Student: This site on the acyl-coenzyme A thioesterase THEM4 mixes greasy side chains with positively charged lysines and arginines. How does a binder cover the grease while accommodating the charges?

The target is: MLTSLDQPSTMDDEMNKLRSDANNCFVCGPENPIGLKLIFSIGDDDICRSTFTPAENHCGYDGVTHGGIIFSALDDVMANWLFLKGFKAFTAKCEVRYRDALPIGTPVGLEGHCLKQRARLTLMRGLLIRNDSDKVVAEAEASFMLSGEPI

The starting design, a 90-residue minibinder, is: QTRREREDDRFLEQVQANFGEAIYGSARAGVSAEEFARRLFTMRVYDSDGNEHEFIYDGTEVDRTFTRLIDAFERDEDLSEASLLRLLAQ

In silico complex, binder last:
Amino acid sequence: MLTSLDQPSTMDDEMNKLRSDANNCFVCGPENPIGLKLIFSIGDDDICRSTFTPAENHCGYDGVTHGGIIFSALDDVMANWLFLKGFKAFTAKCEVRYRDALPIGTPVGLEGHCLKQRARLTLMRGLLIRNDSDKVVAEAEASFMLSGEPI
Amino acid sequence: QTRREREDDRFLEQVQANFGEAIYGSARAGVSAEEFARRLFTMRVYDSDGNEHEFIYDGTEVDRTFTRLIDAFERDEDLSEASLLRLLAQ
Repeated sequence: MLTSLDQPSTMDDEMNKLRSDANNCFVCGPENPIGLKLIFSIGDDDICRSTFTPAENHCGYDGVTHGGIIFSALDDVMANWLFLKGFKAFTAKCEVRYRDALPIGTPVGLEGHCLKQRARLTLMRGLLIRNDSDKVVAEAEASFMLSGEPI
Repeated sequence: QTRREREDDRFLEQVQANFGEAIYGSARAGVSAEEFARRLFTMRVYDSDGNEHEFIYDGTEVDRTFTRLIDAFERDEDLSEASLLRLLAQ
């Protein structure tokens, strides 16, 4: 009797308990069949990070990564700093500066960190950096408004 | 954080909740930009003395005023209760 009460929960803990939300996100959703499937983490330095290598189907002009793909990656590294700390947020405003073209197949690092917070507003900075040269390809600053919804 | 700072932050959170509901909430869902611009929204907040302040906006004023709030935040402008009340009254 006691054994049967404990066993069924193991089946529920496996493949279908991914995250509380965003499982179909274009950037980080593991279930999005055309998504980038990036995995984000926050290090001891309080910076949210991931890596990304653009593929052929992410191009704008031939062989060059579309600016919208770069924007999506930057937005999501910043949003995931909040999400991994337990907060859902809307992007209220985002400004991106594109410093250089990003060839398809070039591995990059993503970094997101908080500049300041007041109540439900958070200003974030994002960087997209070529792994081969450490050159900044693009940078963003964005204001996020916390939704107040629990994770 | 001082008592004044806590009061200002509580007031700011009310302001943010009103705009969050108008812009991101169910009132926005399924509404054309033209229809949203014509709608009226009641923005209601309570100051640190417990007094109610009410502002009636159309959708254009909602968008404009929220943009000013974001800009003020990003520029490190004063977001005290008094300054927020002046921003809302514009």

Tutor: It approaches mainly with helices 1 and 3. Every structure and binding effect here is computed, and none is measured. Each trial makes a swap in the best design so far, called the parent.

Student: Binder Q16, on helix 1, hydrogen-bonds to the backbone of target R118 and R120 and rests against R120 and L121. Is predicted binding preserved, improved or reduced following Q16→F?

Tutor: Preserved, so the parent stays. Phenylalanine loses the hydrogen bonds but touches R120, L121 and M145, perhaps an even trade.

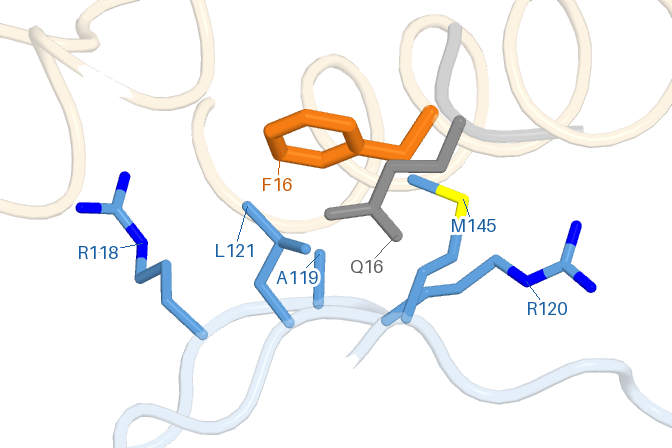
Q16→F near target R118, R120, L121 and M145, with the old side chain gray, the new one orange and target residues blue. Throughout, dashed lines are the polar contacts of just the one model drawn; some don't hold up in repeat predictions, and the text doesn't count them.

Student: Binder Y24, also on helix 1, lies against target F90 and M145. Is the modelled binder improved by Y24→R?

Tutor: It appears not; predicted binding worsens. Arginine keeps only F90, and binder I70 loses target L121. This greasy patch probably suits a ring better than a charge.

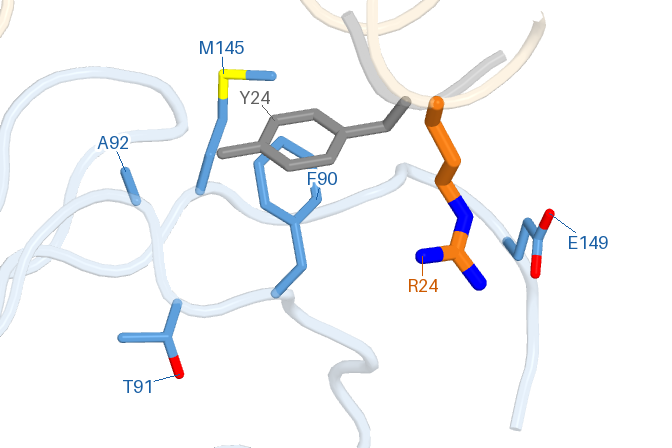
Y24→R beside target F90 and M145.

Student: On helix 3, binder I70 sits against target A92, K93 and L121. What would you expect I70→R to do to binding, if anything?

Tutor: Probably weaken it greatly. No reliable bound arrangement emerges, so new contacts can't be described. Plausibly a long, positive side chain fits poorly into a nonpolar spot beside K93.

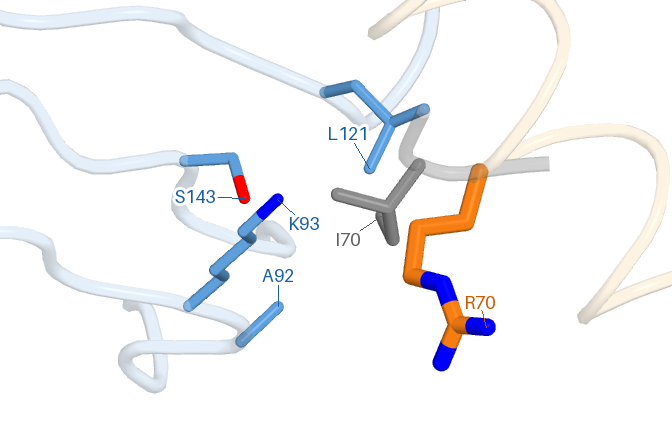
I70→R among target A92, K93 and L121.

Student: Nearby, binder F73 touches target K116, R118, L121, T122 and L123, and its backbone hydrogen-bonds to K116. Is the F73→I variant a stronger predicted binder than the parent?

Tutor: No, far weaker. The hydrogen bond survives, but packing shrinks to R118 and L121, and binder I70 and E74 lose contacts too. Isoleucine seemingly cannot fill the ring's space.

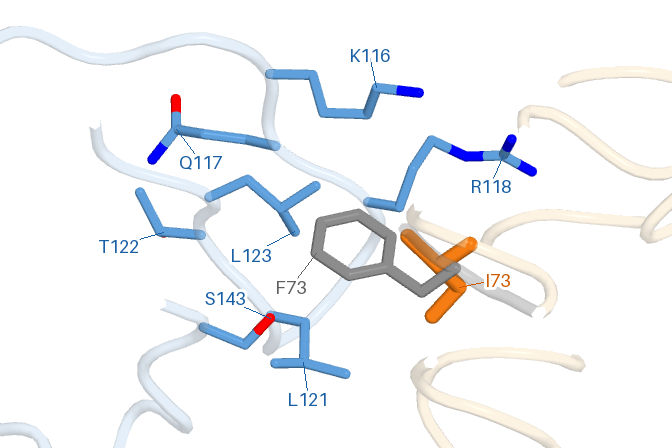
F73→I with target K116, R118, L121, T122 and L123.

Student: Back to binder Y24, against target F90 and M145. Does Y24→F preserve, improve or reduce predicted binding?

Tutor: It preserves it, and the parent stays. Both contacts remain, suggesting that the hydroxyl adds little.

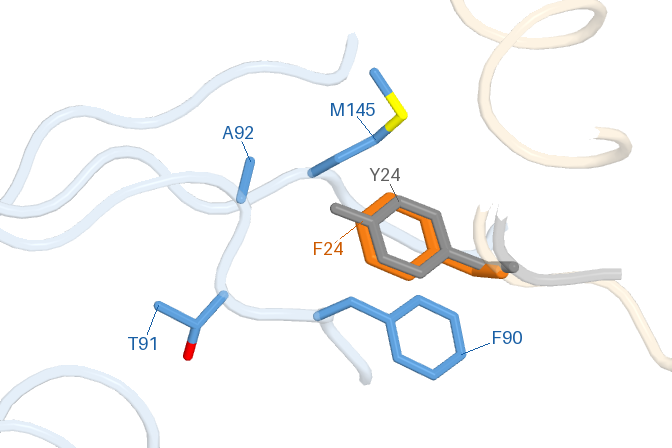
Y24→F beside target F90 and M145.

Student: Binder E74, on helix 3, forms a salt bridge with target K93, hydrogen-bonds to S143 and, through its backbone, to K116, and touches L123. Does E74→Y improve the modelled binder?

Tutor: It appears not; predicted binding worsens sharply. Tyrosine keeps L123 and hydrogen-bonds to target E95 and E141, which apparently cannot replace the lost links to K93, K116 and S143.

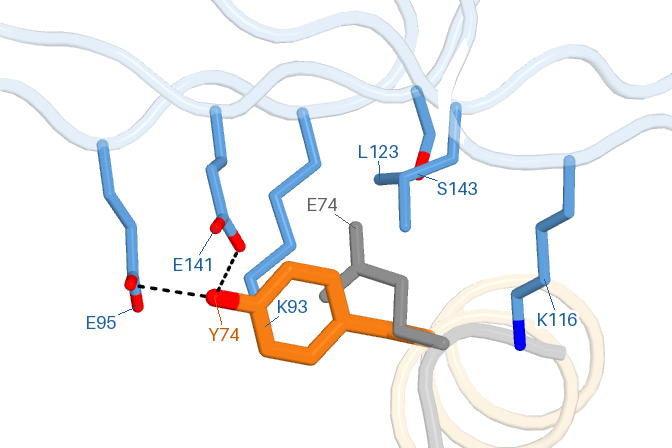
E74→Y among target K93, E95, K116, E141 and S143.

Student: Binder E13, on helix 1, leans on target R120. What should I expect from E13→D?

Tutor: Probably stronger binding, and this becomes the parent. Aspartate keeps the contact and adds a salt bridge to R120, although binder I70 loses target A92. The charge is unchanged, so the shorter side chain likely places it better.

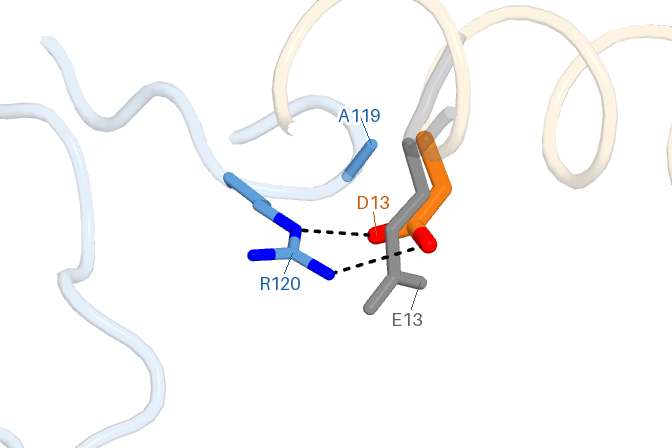
E13→D beside target A119 and R120.

Student: Binder T60, on helix 3, has no lasting contact with the target. Is the T60→D variant predicted to bind more strongly?

Tutor: No, equivalently, so it isn't kept. Aspartate makes no steady contact either, and its charge is presumably too distant to matter.

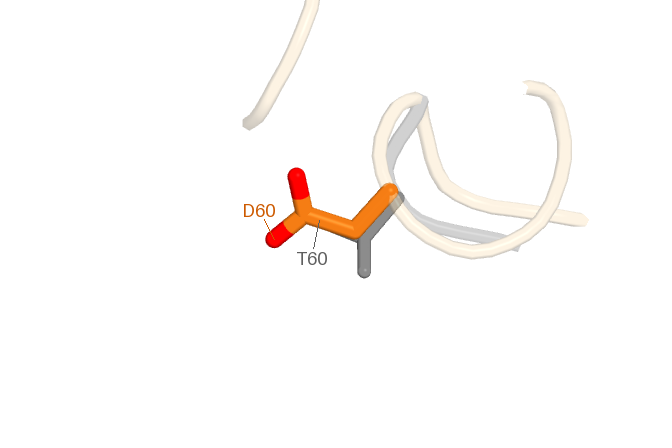
T60→D, with no target residue close enough to draw.

Student: In this parent, binder Q16 hydrogen-bonds to the backbone of target R118 and R120 and touches R120, L121 and M145. Is predicted binding preserved, improved or reduced by Q16→A?

Tutor: Improved, so the new parent carries both D13 and A16. Alanine touches only R120, but binder D13 now meets target A119 and hydrogen-bonds to the R120 backbone, while I70 regains A92. Removing glutamine may let D13 settle against this target loop, so a swap can help through its neighbours.

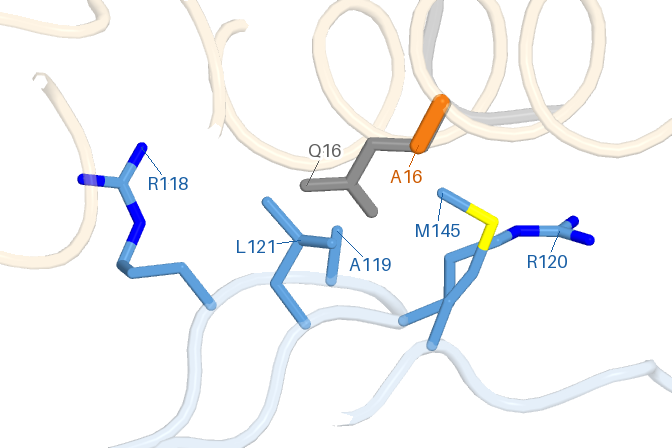
Q16→A near target R118, A119, R120, L121 and M145.

Student: Binder Y24 still lies against target F90 and M145. Is this parent improved by Y24→F?

Tutor: It appears not; predicted binding hardly changes, and tyrosine stays. Phenylalanine keeps only F90 here, so arginine's earlier penalty probably reflects its chemistry more than the lost M145 contact.

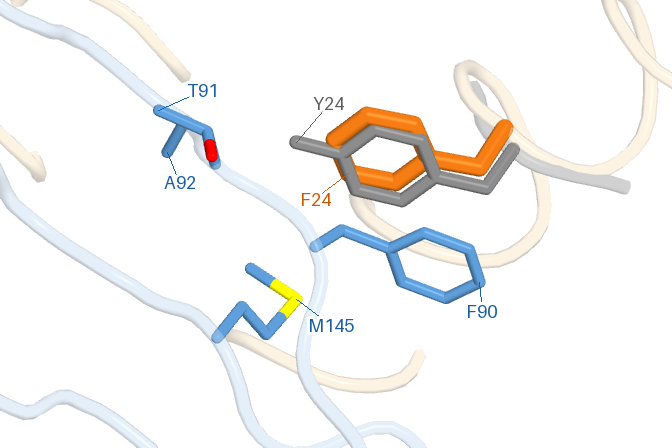
Y24→F with target F90 and M145.

Student: Binder F73 still spans target K116, R118 and L121 through L123. What would you expect F73→L to do?

Tutor: Probably weaken binding severely. Leucine retains K116, R118 and L121 but misses T122 and L123, and binder E74 loses its hydrogen bonds to K116 and S143. As with isoleucine, being greasy seems insufficient without the ring's breadth.

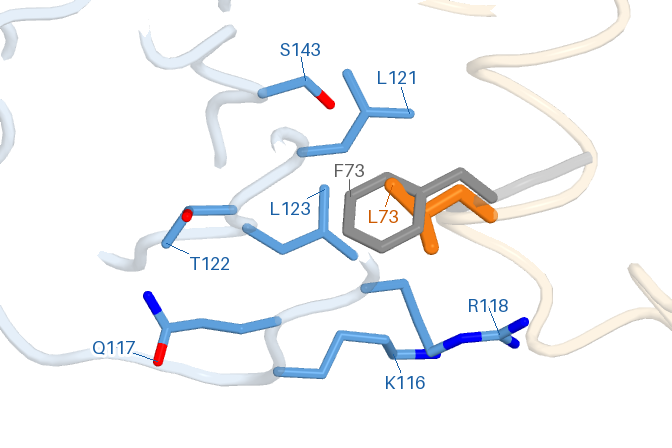
F73→L with target K116, R118, L121, T122 and L123.

Student: Binder R28, on helix 1, only grazes target E149. Is the R28→L variant a stronger predicted binder?

Tutor: No, equivalent, and the parent stands. Leucine just brushes F90, and binder Y24 gains a hydrogen bond to the target T91 backbone. Position 28 looks peripheral.

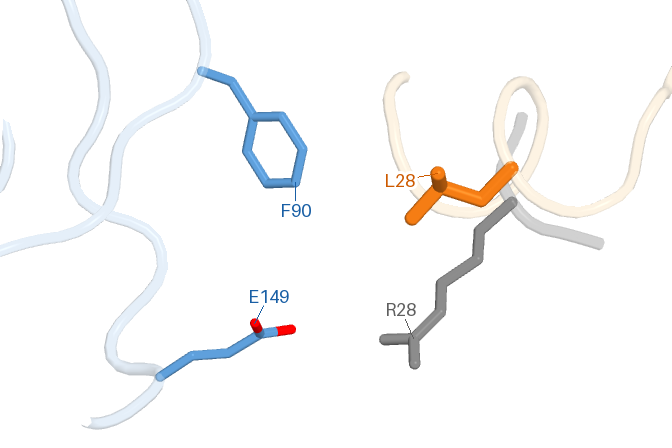
R28→L near target F90 and E149.

Student: Binder E74 still links target K93, K116 and S143 and touches L123. Does E74→K preserve, improve or reduce predicted binding?

Tutor: It reduces it. Lysine forms a salt bridge with target E95 and touches L123 and E141, but gives up the same links as tyrosine. The original network seems worth more than a substitute charge pair.

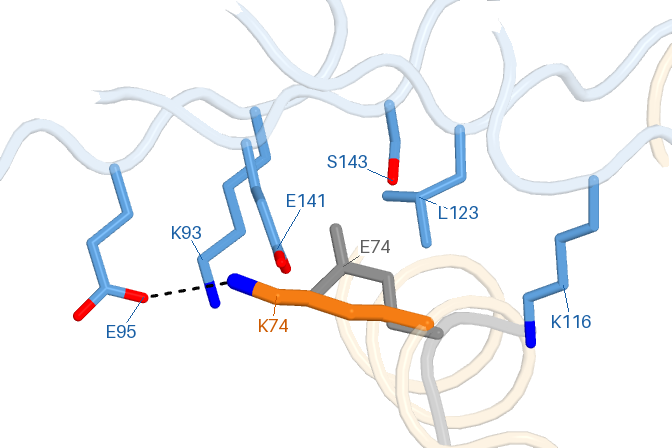
E74→K among target K93, E95, K116, E141 and S143.

Student: Binder G20, on helix 1, makes only faint contact with target M145. Is the modelled binder improved by G20→D?

Tutor: It appears not; predicted binding worsens. Aspartate pairs with target R120 and presses on M145, while binder D13 loses its hydrogen bond to the R120 backbone. The acids may compete for R120, and a charge beside methionine may also cost something.

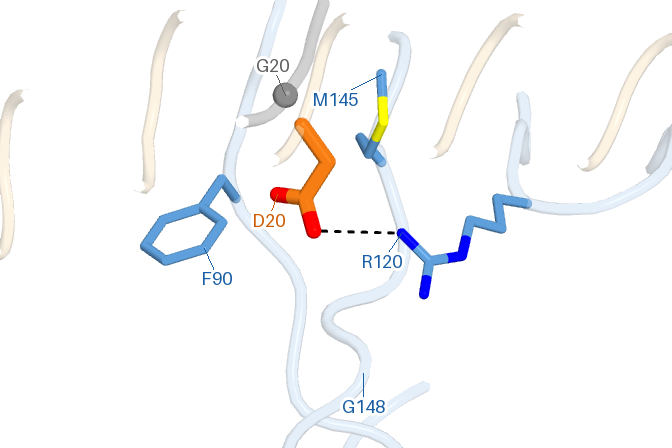
G20→D near target R120 and M145.

Student: Binder D13 touches target A119 and holds R120 by a salt bridge and a bond to its backbone. What would you expect of D13→F?

Tutor: Probably much weaker binding. Phenylalanine merely rests on R120. With no carboxylate it can make neither polar link, which likely explains the drop.

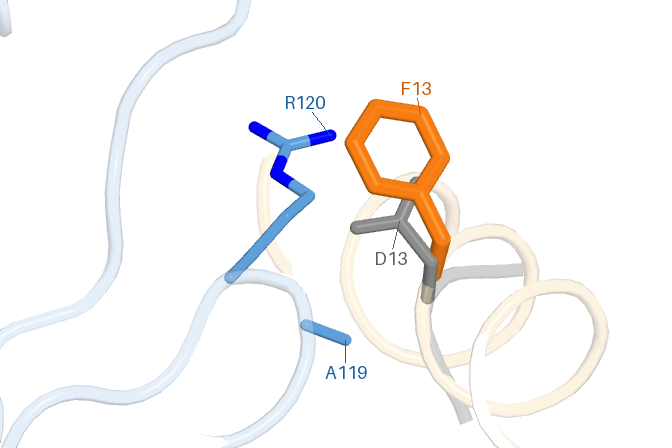
D13→F beside target A119 and R120.

Student: Binder A17, on helix 1, scarcely reaches target R120. Is the A17→Y variant predicted to be stronger than the parent?

Tutor: No, equivalent, so alanine stays. Tyrosine lies along target R120, G148, E149 and P150 and hydrogen-bonds to E149. The contacts don't explain why this brings no gain.

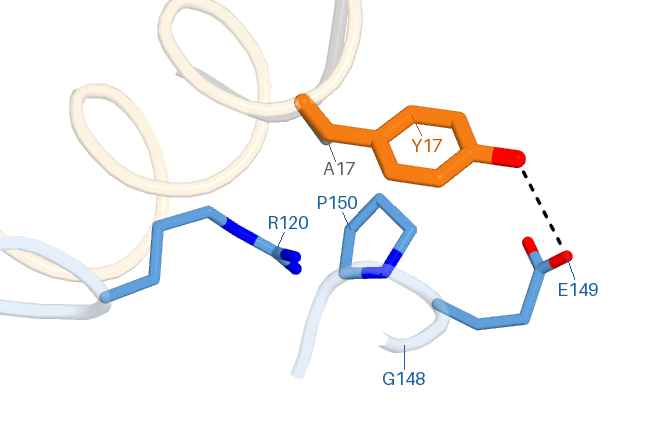
A17→Y with target R120, G148, E149 and P150.

Student: Binder A16 touches only target R120. Is predicted binding preserved, improved or reduced following A16→V?

Tutor: Reduced, even though valine adds L121 and M145. Size alone can't explain it, since phenylalanine matched glutamine in the starting design. Valine branches close to the backbone and suits helices less than alanine, which may be the cost.

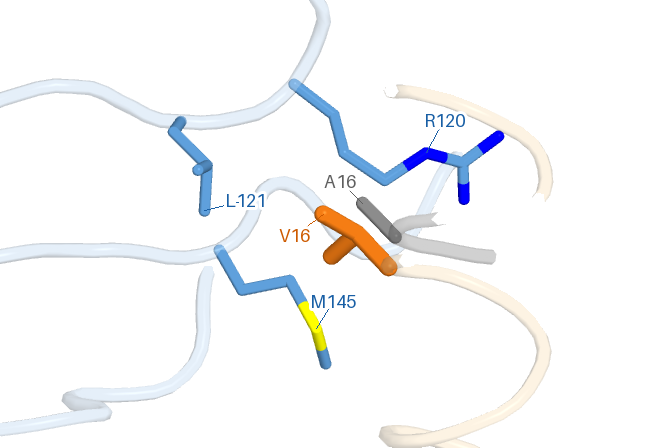
A16→V near target R120, L121 and M145.

Student: Binder L12, on helix 1, nestles against target R118 and A119. Does L12→Q improve the modelled binder?

Tutor: It appears not; predicted binding falls steeply. Glutamine only skims those residues, and binder D13 loses A119 and its bond to the R120 backbone. Leucine probably both covers this spot and positions D13.

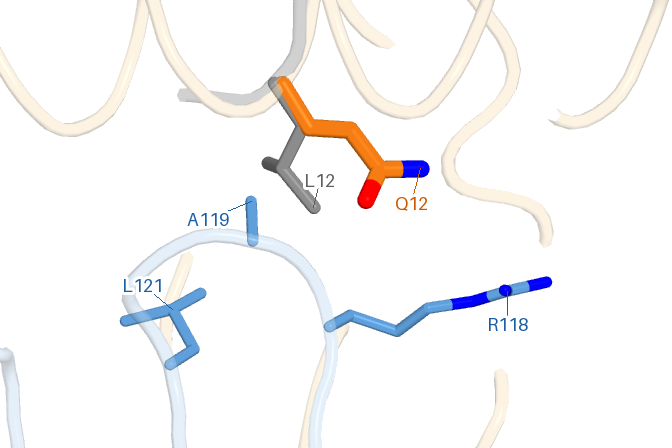
L12→Q beside target R118 and A119.

Student: Which design comes out best overall?

Tutor: The one carrying E13→D and Q16→A. It is predicted to bind far better than the start, with a confidently modelled interface.

Its sequence is: QTRREREDDRFLDQVAANFGEAIYGSARAGVSAEEFARRLFTMRVYDSDGNEHEFIYDGTEVDRTFTRLIDAFERDEDLSEASLLRLLAQ

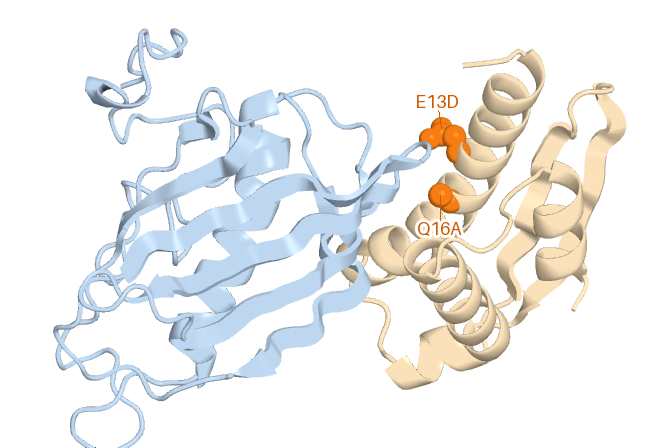
The whole final complex, with the target pale blue, the binder pale orange and the side chains changed by E13→D and Q16→A as orange spheres.

Student: So what does this target want from a binder?

Tutor: The predictions favor nonpolar side chains of the right shape alongside precisely placed acids. On binder helix 3, that means isoleucine at 70 against target A92 and K93, phenylalanine at 73 reaching from K116 and R118 to L123, and glutamate at 74 engaging K93 and S143. On helix 1, they favor leucine at 12 against target R118 and A119, aspartate at 13 holding R120, alanine at 16, and an aromatic ring at 24 against F90.

Binder D9, D71 and D76 also pair with target R118, K93 and K116 respectively, and F66 covers A92 and M145, but no trial tests them. Binder positions 17, 28 and 60 tolerate the swaps tried without a predicted gain.

The predictions argue against arginine at 24 or 70, smaller aliphatic residues at 73, replacing the acids at 13 and 74 with rings or, at 74, lysine, and against glutamine at 12, valine at 16 and aspartate at 20. Extra contacts alone do not reliably raise predicted affinity, so check what each swap does to the contacts already there.